# Design review: a minibinder against a cupin domain

The target was a cupin type-2 domain-containing protein from Chloroflexota.

Target sequence: MKVFHLPESVKFDQHRPHAEPLHVDKMGRVLLFGLRPGQTVAEHSAPSSPVYIVVLSGKGIFTGGDGIEHVLGPGAMLVINPDESHAIRALEDALTFVAILHGSPWS

Starting binder: SEEERFRELRRRLKRIRKEFLREVEEKVNLSPEEKEEIEEELMKAYAVFYMTGSEEDKEAFERLIRRYRERFGLR

Co-folded model of the target and the binder:
């Protein structure tokens, strides 16, 4: 059993989003993201798994495959479908969220 | 497109990893624990690139493999 205290585990990079791999194996992936205000995760997709996202702090614009922008804050949860294009941008506060995926990153 | 480029980069990094692990298995005498540690480190670095698509994270994965190749005397 691994335990993370997410406020203490969050890291940020001055120039780009930071993704911290908390747990990664052939059964699943858990990554903790820290974005400074204005930072973006560029549009891309995850073809082999849905992406489960739980927003922990701050607010961000989350855009899915339909192009609709969702402004989400702490307590919001979303599911990004496999192969669904998505993008994320932190607003005025630092944005932190956890992302969970099924399976190995190699698949 | 950006999606096609990202897909091609994912394939390339997976190939680099496969070739590296095959060479290690053939040429380097590592314990099962050492092999597992290397695989875990590679998996984490790739998982980061998979989620960000950034050039910096791609390069970090490539540097990790190059450092191992150098340590083990591989090409």
């Amino acid at each position: 059993m691994k335990v993370f205290h997410l406020p203490e585990s969050v890291k940020f990079d001055q120039h780009r989003p930071h993704a911290e791999p908390l747990h990664v194996d052939k059964m699943g992936r858990v990554l903790l993201f820290g974005l400074r205000p204005g930072q973006t995760v560029a549009e891309h997709s995850a073809p082999s798994s849905p992406v489960y996202i739980v927003v922990l702090s701050g607010k961000g614009i989350f855009t899915g495959g339909d192009g609709i922008e969702h402004v989400l804050g702490p307590g919001a949860m979303l599911v990004i479908n496999p192969d669904e294009s998505h993008a994320i941008r932190a607003l005025e506060d630092a944005l932190t969220f956890v992302a969970i995926l099924h399976g190995s990153p190699w698949s | 497109s950006e999606e096609e480029r990202f897909r091609e980069l994912r394939r390339r990094l997976k190939r680099i990893r496969k070739e590296f692990l095959r060479e290690v298995e053939e040429k380097v005498n590592l314990s099962p624990e050492e092999k597992e540690e290397i695989e875990e480190e590679l998996m984490k670095a790739y998982a980061v690139f998979y989620m960000t698509g950034s050039e910096e994270d791609k390069e970090a994965f490539e540097r990790l493999i190059r450092r191992y190749r150098e340590r083990f005397g591989l090409r």

All structures were computed, so every effect on binding described here is a prediction, not a measurement.

## 1. Y46H/T52S

Y46H/T52S sharply decreased predicted affinity relative to the starting design, which remained the incumbent. Binder His46 kept tyrosine's place against target Pro105 and Trp106, adding a hydrogen bond to the Pro105 backbone, while position 52 stayed peripheral. Binder Lys14 lost its hold on Trp106. A smaller, more polar ring may suit this nonpolar patch poorly.

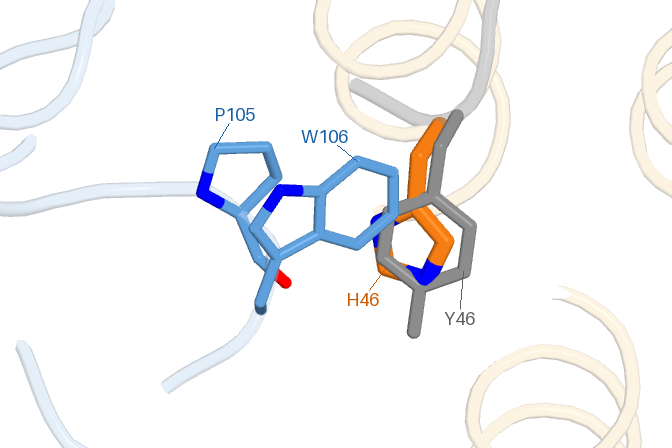
Y46H beside target Pro105 and Trp106, with the old side chain gray, the new one orange and target residues blue. Only one of the repeated predictions is pictured each time, with dashes for its possible hydrogen bonds; only those that persist from model to model count as bonds in the text.

## 2. V48D/M51F

The V48D/M51F mutant ranked far lower and was dropped. Binder Val48 had rested on target Ala19 and Pro21, and Met51 on target Leu31, Phe33 and Leu101. The mutant could not be placed reliably, so a buried charge or an ill-fitting ring is only a possible explanation.

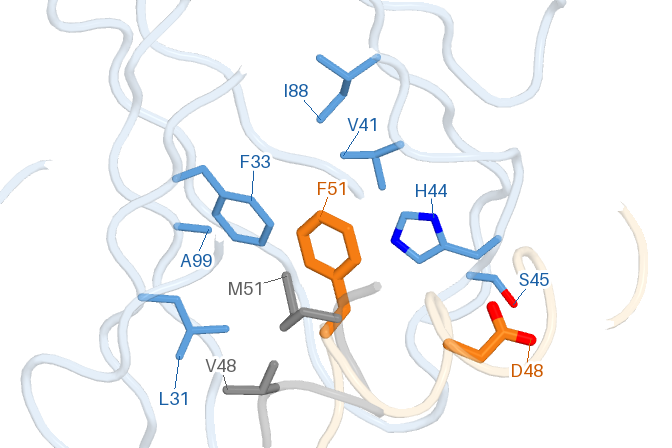
V48D/M51F with target residues including Leu31, Phe33 and His44.

## 3. A47V/Y50W

A47V/Y50W was predicted to impair binding and was not kept. Binder Val47 added contacts with target Arg29 and Leu31. Binder Trp50 retained tyrosine's packing on target Ala46, Pro47 and Leu101 but not its hydrogen bond to Ser48, and binder Arg10 left Pro47. The added bulk may have crowded this region.

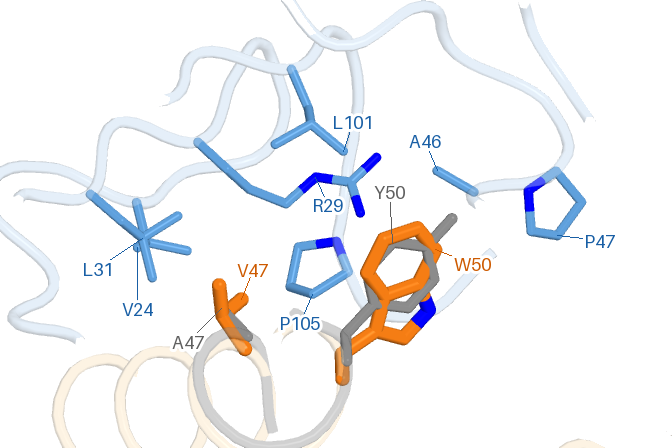
A47V/Y50W with target Arg29, Leu31, Pro47 and their neighbors.

## 4. R10L/F61H

Predicted affinity decreased with R10L/F61H, so the incumbent stood. Binder Leu10 touched target Pro47 as arginine had, but binder His61 lost phenylalanine's contact with target Trp106, and binder Tyr46 also came away from that ring. Poorer packing around Trp106 plausibly contributed, although neither change was tested alone.

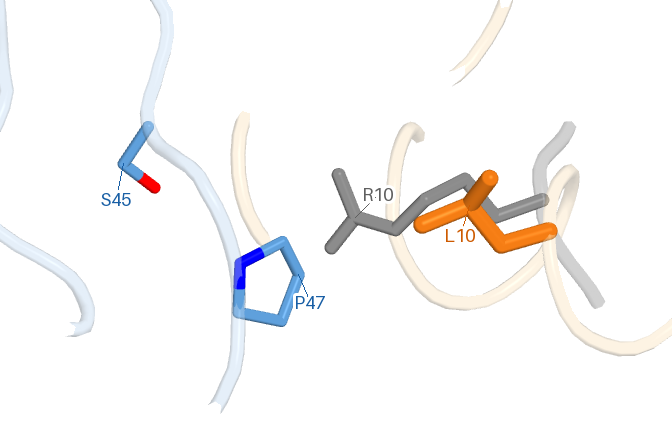
R10L beside target Ser45 and Pro47.

## 5. V48L/E56D

V48L/E56D was expected to be a much weaker binder and was set aside. Binder Val48 had contacted target Ala19 and Pro21, and binder Glu56 had lain against target Arg16. The mutant's position on the target was uncertain, so contacts could not explain why two conservative changes cost so much.

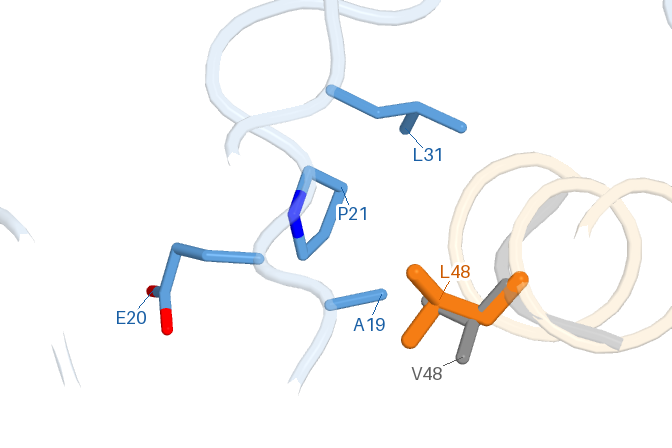
V48L with target Ala19, Glu20, Pro21 and Leu31.

## 6. M43L/M51R

M43L/M51R ranked far below the incumbent. Binder Leu43 kept methionine's partners. Binder Arg51 hydrogen-bonded to target His86, but brought a charge among target Leu31, Phe33, Val51 and Leu101, where neutral methionine had sat. Burying that charge probably cost more than the bond returned.

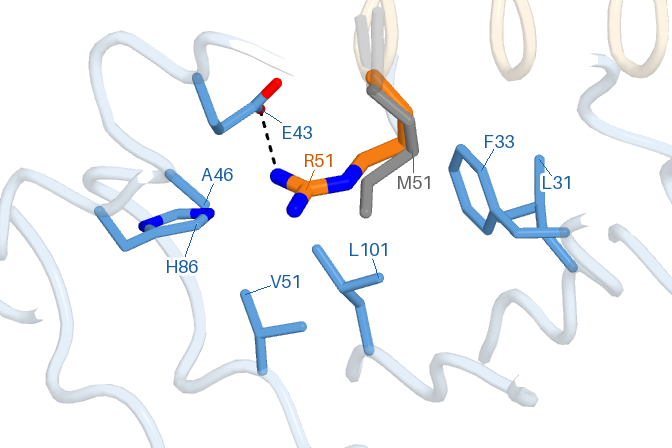
M51R with target residues including Leu31, Phe33, His86 and Leu101.

## 7. M43L/K44E

M43L/K44E lowered predicted affinity and was discarded. Binder Leu43 again preserved the contacts with target Val24, Asp25, Pro105 and Trp106. Binder Glu44 only grazed target Pro21 and Val24, suggesting that lysine's longer nonpolar stem had covered them better. Binder Ala47 and Val48 also lost some packing.

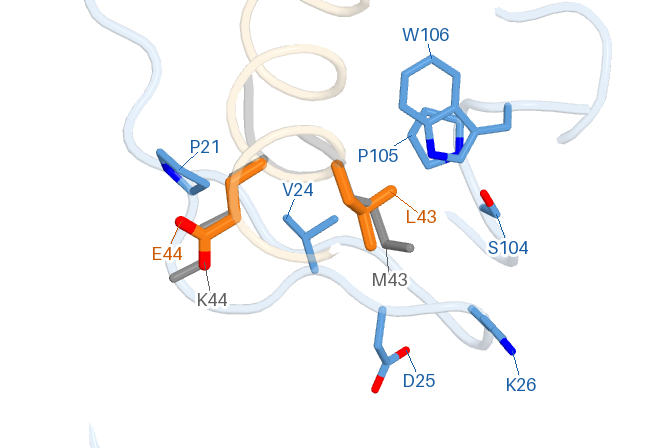
M43L/K44E with target residues including Pro21, Val24, Asp25 and Trp106.

## 8. Y46F/Y50S

Y46F/Y50S increased predicted affinity and became the incumbent. Binder Phe46 held target Pro105 and Trp106 without tyrosine's hydroxyl. Binder Ser50 gave up the old ring's packing and its bond to target Ser48, but its backbone bonded to target His44. Binder Arg10 gained hydrogen bonds to the target backbone at Pro105 and Ser107. Removing bulk may have let the binder settle better, but either change could account for the gain.

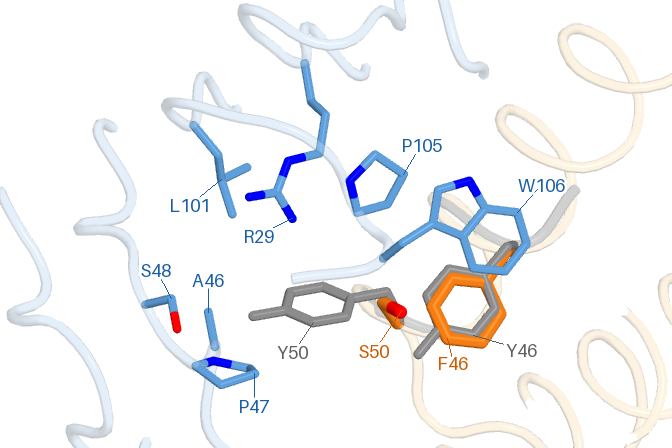
Y46F/Y50S with target residues including Pro47, Ser48, Pro105 and Trp106.

## 9. F6T/R17L

F6T/R17L ranked lower than the new incumbent. Binder Thr6 could not maintain phenylalanine's contact with target His44. Binder Leu17 touched target Trp106 as arginine had, but binder Phe61 no longer did. Either loss of aromatic packing might explain the decline.

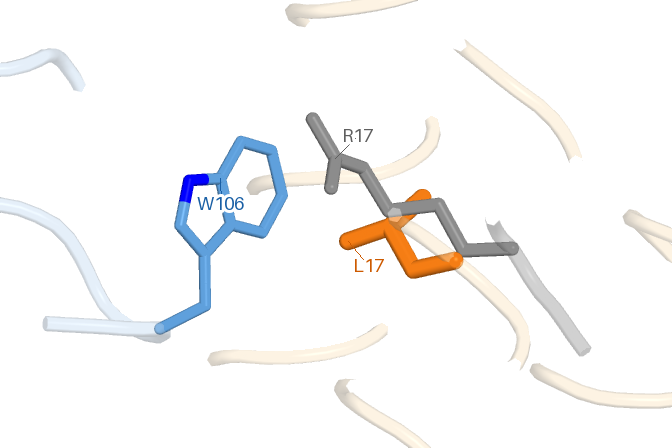
R17L beside target Trp106.

## 10. E3Y/F61M

A weaker binder was expected from E3Y/F61M, and neither change was kept. Binder Tyr3 retained one of glutamate's hydrogen bonds to target Ser45 and added packing on Glu43, His44, Ser45 and Ser85. Binder Met61 still met target Trp106. These contacts offered no clear reason for the result.

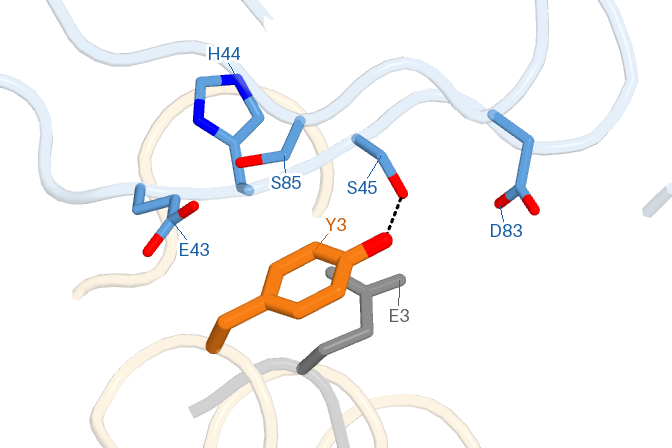
E3Y with target Glu43, His44, Ser45, Asp83 and Ser85.

## 11. R17Q/S50E

R17Q/S50E was predicted to improve binding, and both changes were carried forward. Binder Gln17 stayed on target Trp106. Binder Glu50 kept the backbone bond to target His44 and added a salt bridge to Arg29 and packing on Pro47 and Pro105. Binder Arg10 shifted to target Ser45, Ala46 and Asp83, while binder Glu3 left Ser45. The charge pair with Arg29 was a likely contributor, though it was not isolated.

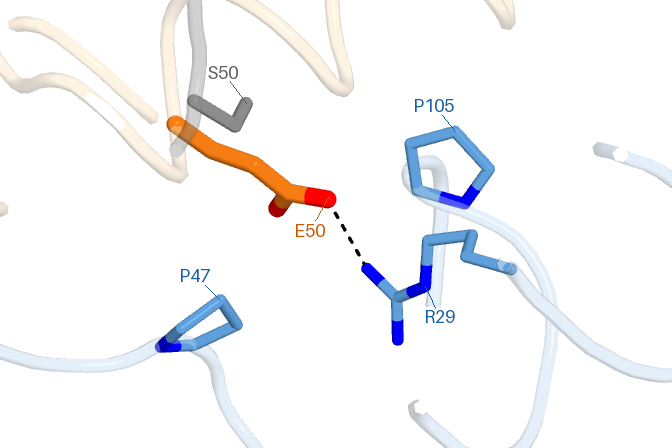
S50E with target Arg29, Pro47 and Pro105.

## 12. E3I/A47D

E3I/A47D left predicted affinity about the same, and the incumbent stayed. Binder Ile3 replaced a like-charge approach to target Glu43 with packing on Glu43, His44 and Ser85. Binder Asp47 traded alanine's contact with target Leu31 for Pro105 and a salt bridge to Arg29, but binder Glu50 lost its own bridge. The two acids apparently competed for one partner.

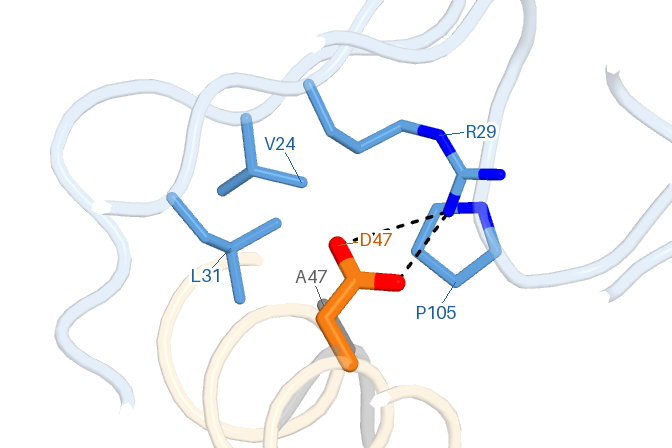
A47D with target Val24, Arg29, Leu31 and Pro105.

## 13. F6L/K14E

Predicted affinity fell steeply with F6L/K14E, which was rejected. Binder Leu6 scarcely reached target His44, where phenylalanine had packed. Binder Glu14 lost lysine's contact with target Trp106 and its bond to the Ser107 backbone, and binder Arg10 let go of target Ser45, Ala46 and Asp83. Together the changes seem to have loosened the binder's first helix.

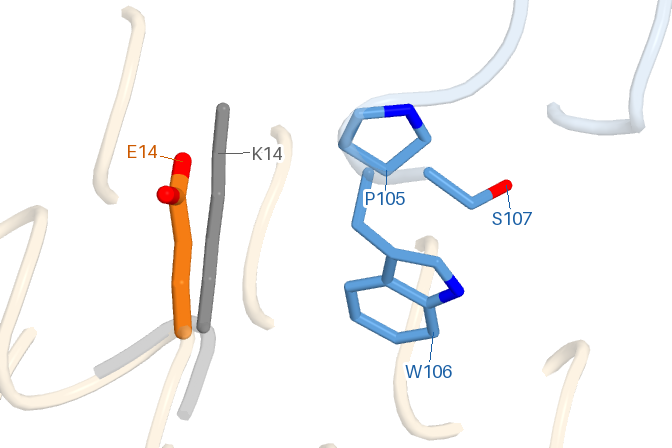
K14E beside target Pro105, Trp106 and Ser107.

## 14. E3I/S54D

E3I/S54D ranked higher and took over as the incumbent. Binder Ile3 again removed an acid near target Glu43, packing on it and His44. In a binder loop, Asp54 formed a salt bridge with target Arg16, which serine had only brushed. Since E3I had brought no net gain alongside A47D, the new bridge seemed the likelier cause, though the pairings left this open.

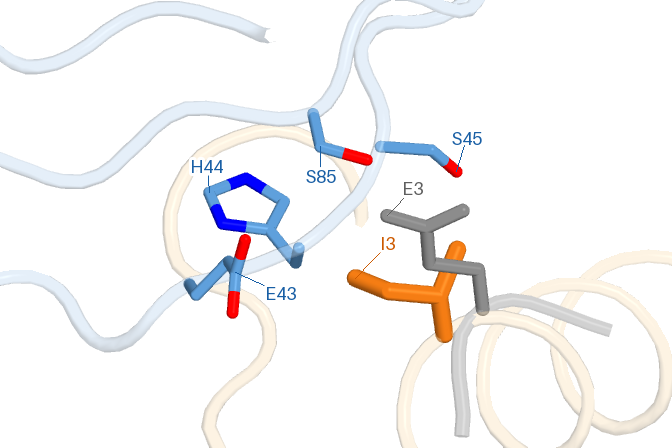
E3I with target Glu43, His44, Ser45 and Ser85.

## 15. E50P/E56Y

E50P/E56Y was predicted to impair binding severely and was dropped. Binder Pro50 lost all of glutamate's contacts, including the bridge to target Arg29, and proline may also have distorted the second helix. Binder Tyr56 still lay against target Arg16 but could not pair with its charge as glutamate had.

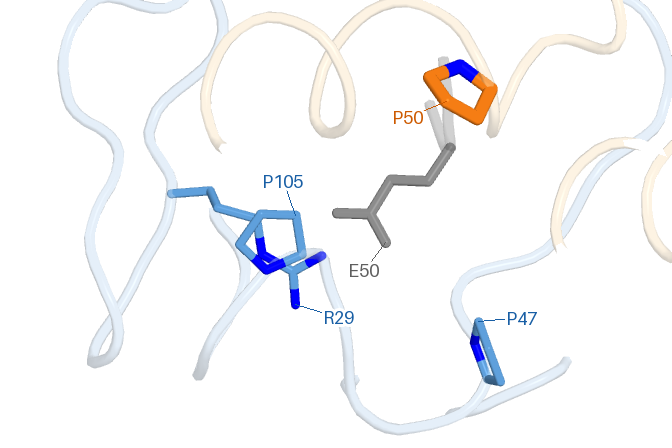
E50P with target Arg29, Pro47 and Pro105.

## 16. E39D/A47S

E39D/A47S ranked about level with the incumbent and was not adopted. Binder Asp39 preserved the hydrogen bond to target Trp106. Binder Ser47 stayed on target Leu31 and gained a bond to Arg29, perhaps offset by binder Glu50 and Met51 losing contact with target Pro105 and Leu31, respectively.

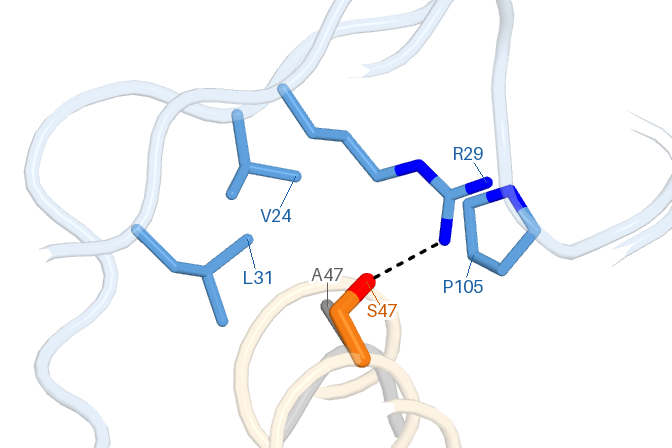
A47S with target Val24, Arg29, Leu31 and Pro105.

## The final design and what the target favors

The best design was mutant 14, which carried E3I/R17Q/Y46F/Y50E/S54D relative to the start. It ranked far above the starting binder, and its interface was modeled with confidence.

Final binder: SEIERFRELRRRLKRIQKEFLREVEEKVNLSPEEKEEIEEELMKAFAVFEMTGDEEDKEAFERLIRRYRERFGLR

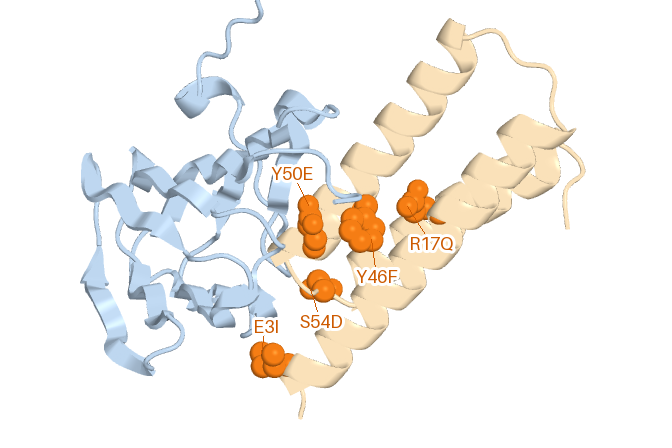
The final complex, with the target pale blue, the binder pale orange and side chains that differ from the start as orange spheres.

Because changes came in pairs, preferences at single positions are inferences. The predictions favor a nonpolar core on the binder's second helix: Met51 against target Leu31, Phe33 and Leu101, with Val48 and the stem of Lys44 over target Pro21. They also favor aromatic packing, with binder Phe46 and Phe61 on target Trp106 and binder Phe6 on target His44.

Around that core, they favor matched charges: binder Glu50 facing target Arg29, binder Asp54, Glu56 and Asp57 around target Arg16, and uncharged binder Ile3 beside target Glu43. Binder Arg10 and Lys14 supply long hydrogen-bond donors for the target backbone, while binder positions 17, 39 and 47 appear to allow some variation.

The predictions argue against charge at binder positions 48 and 51, a large ring or proline at 50, acids at 14 and 44, and replacing the phenylalanines. A second acid aimed at target Arg29 offered no evident benefit.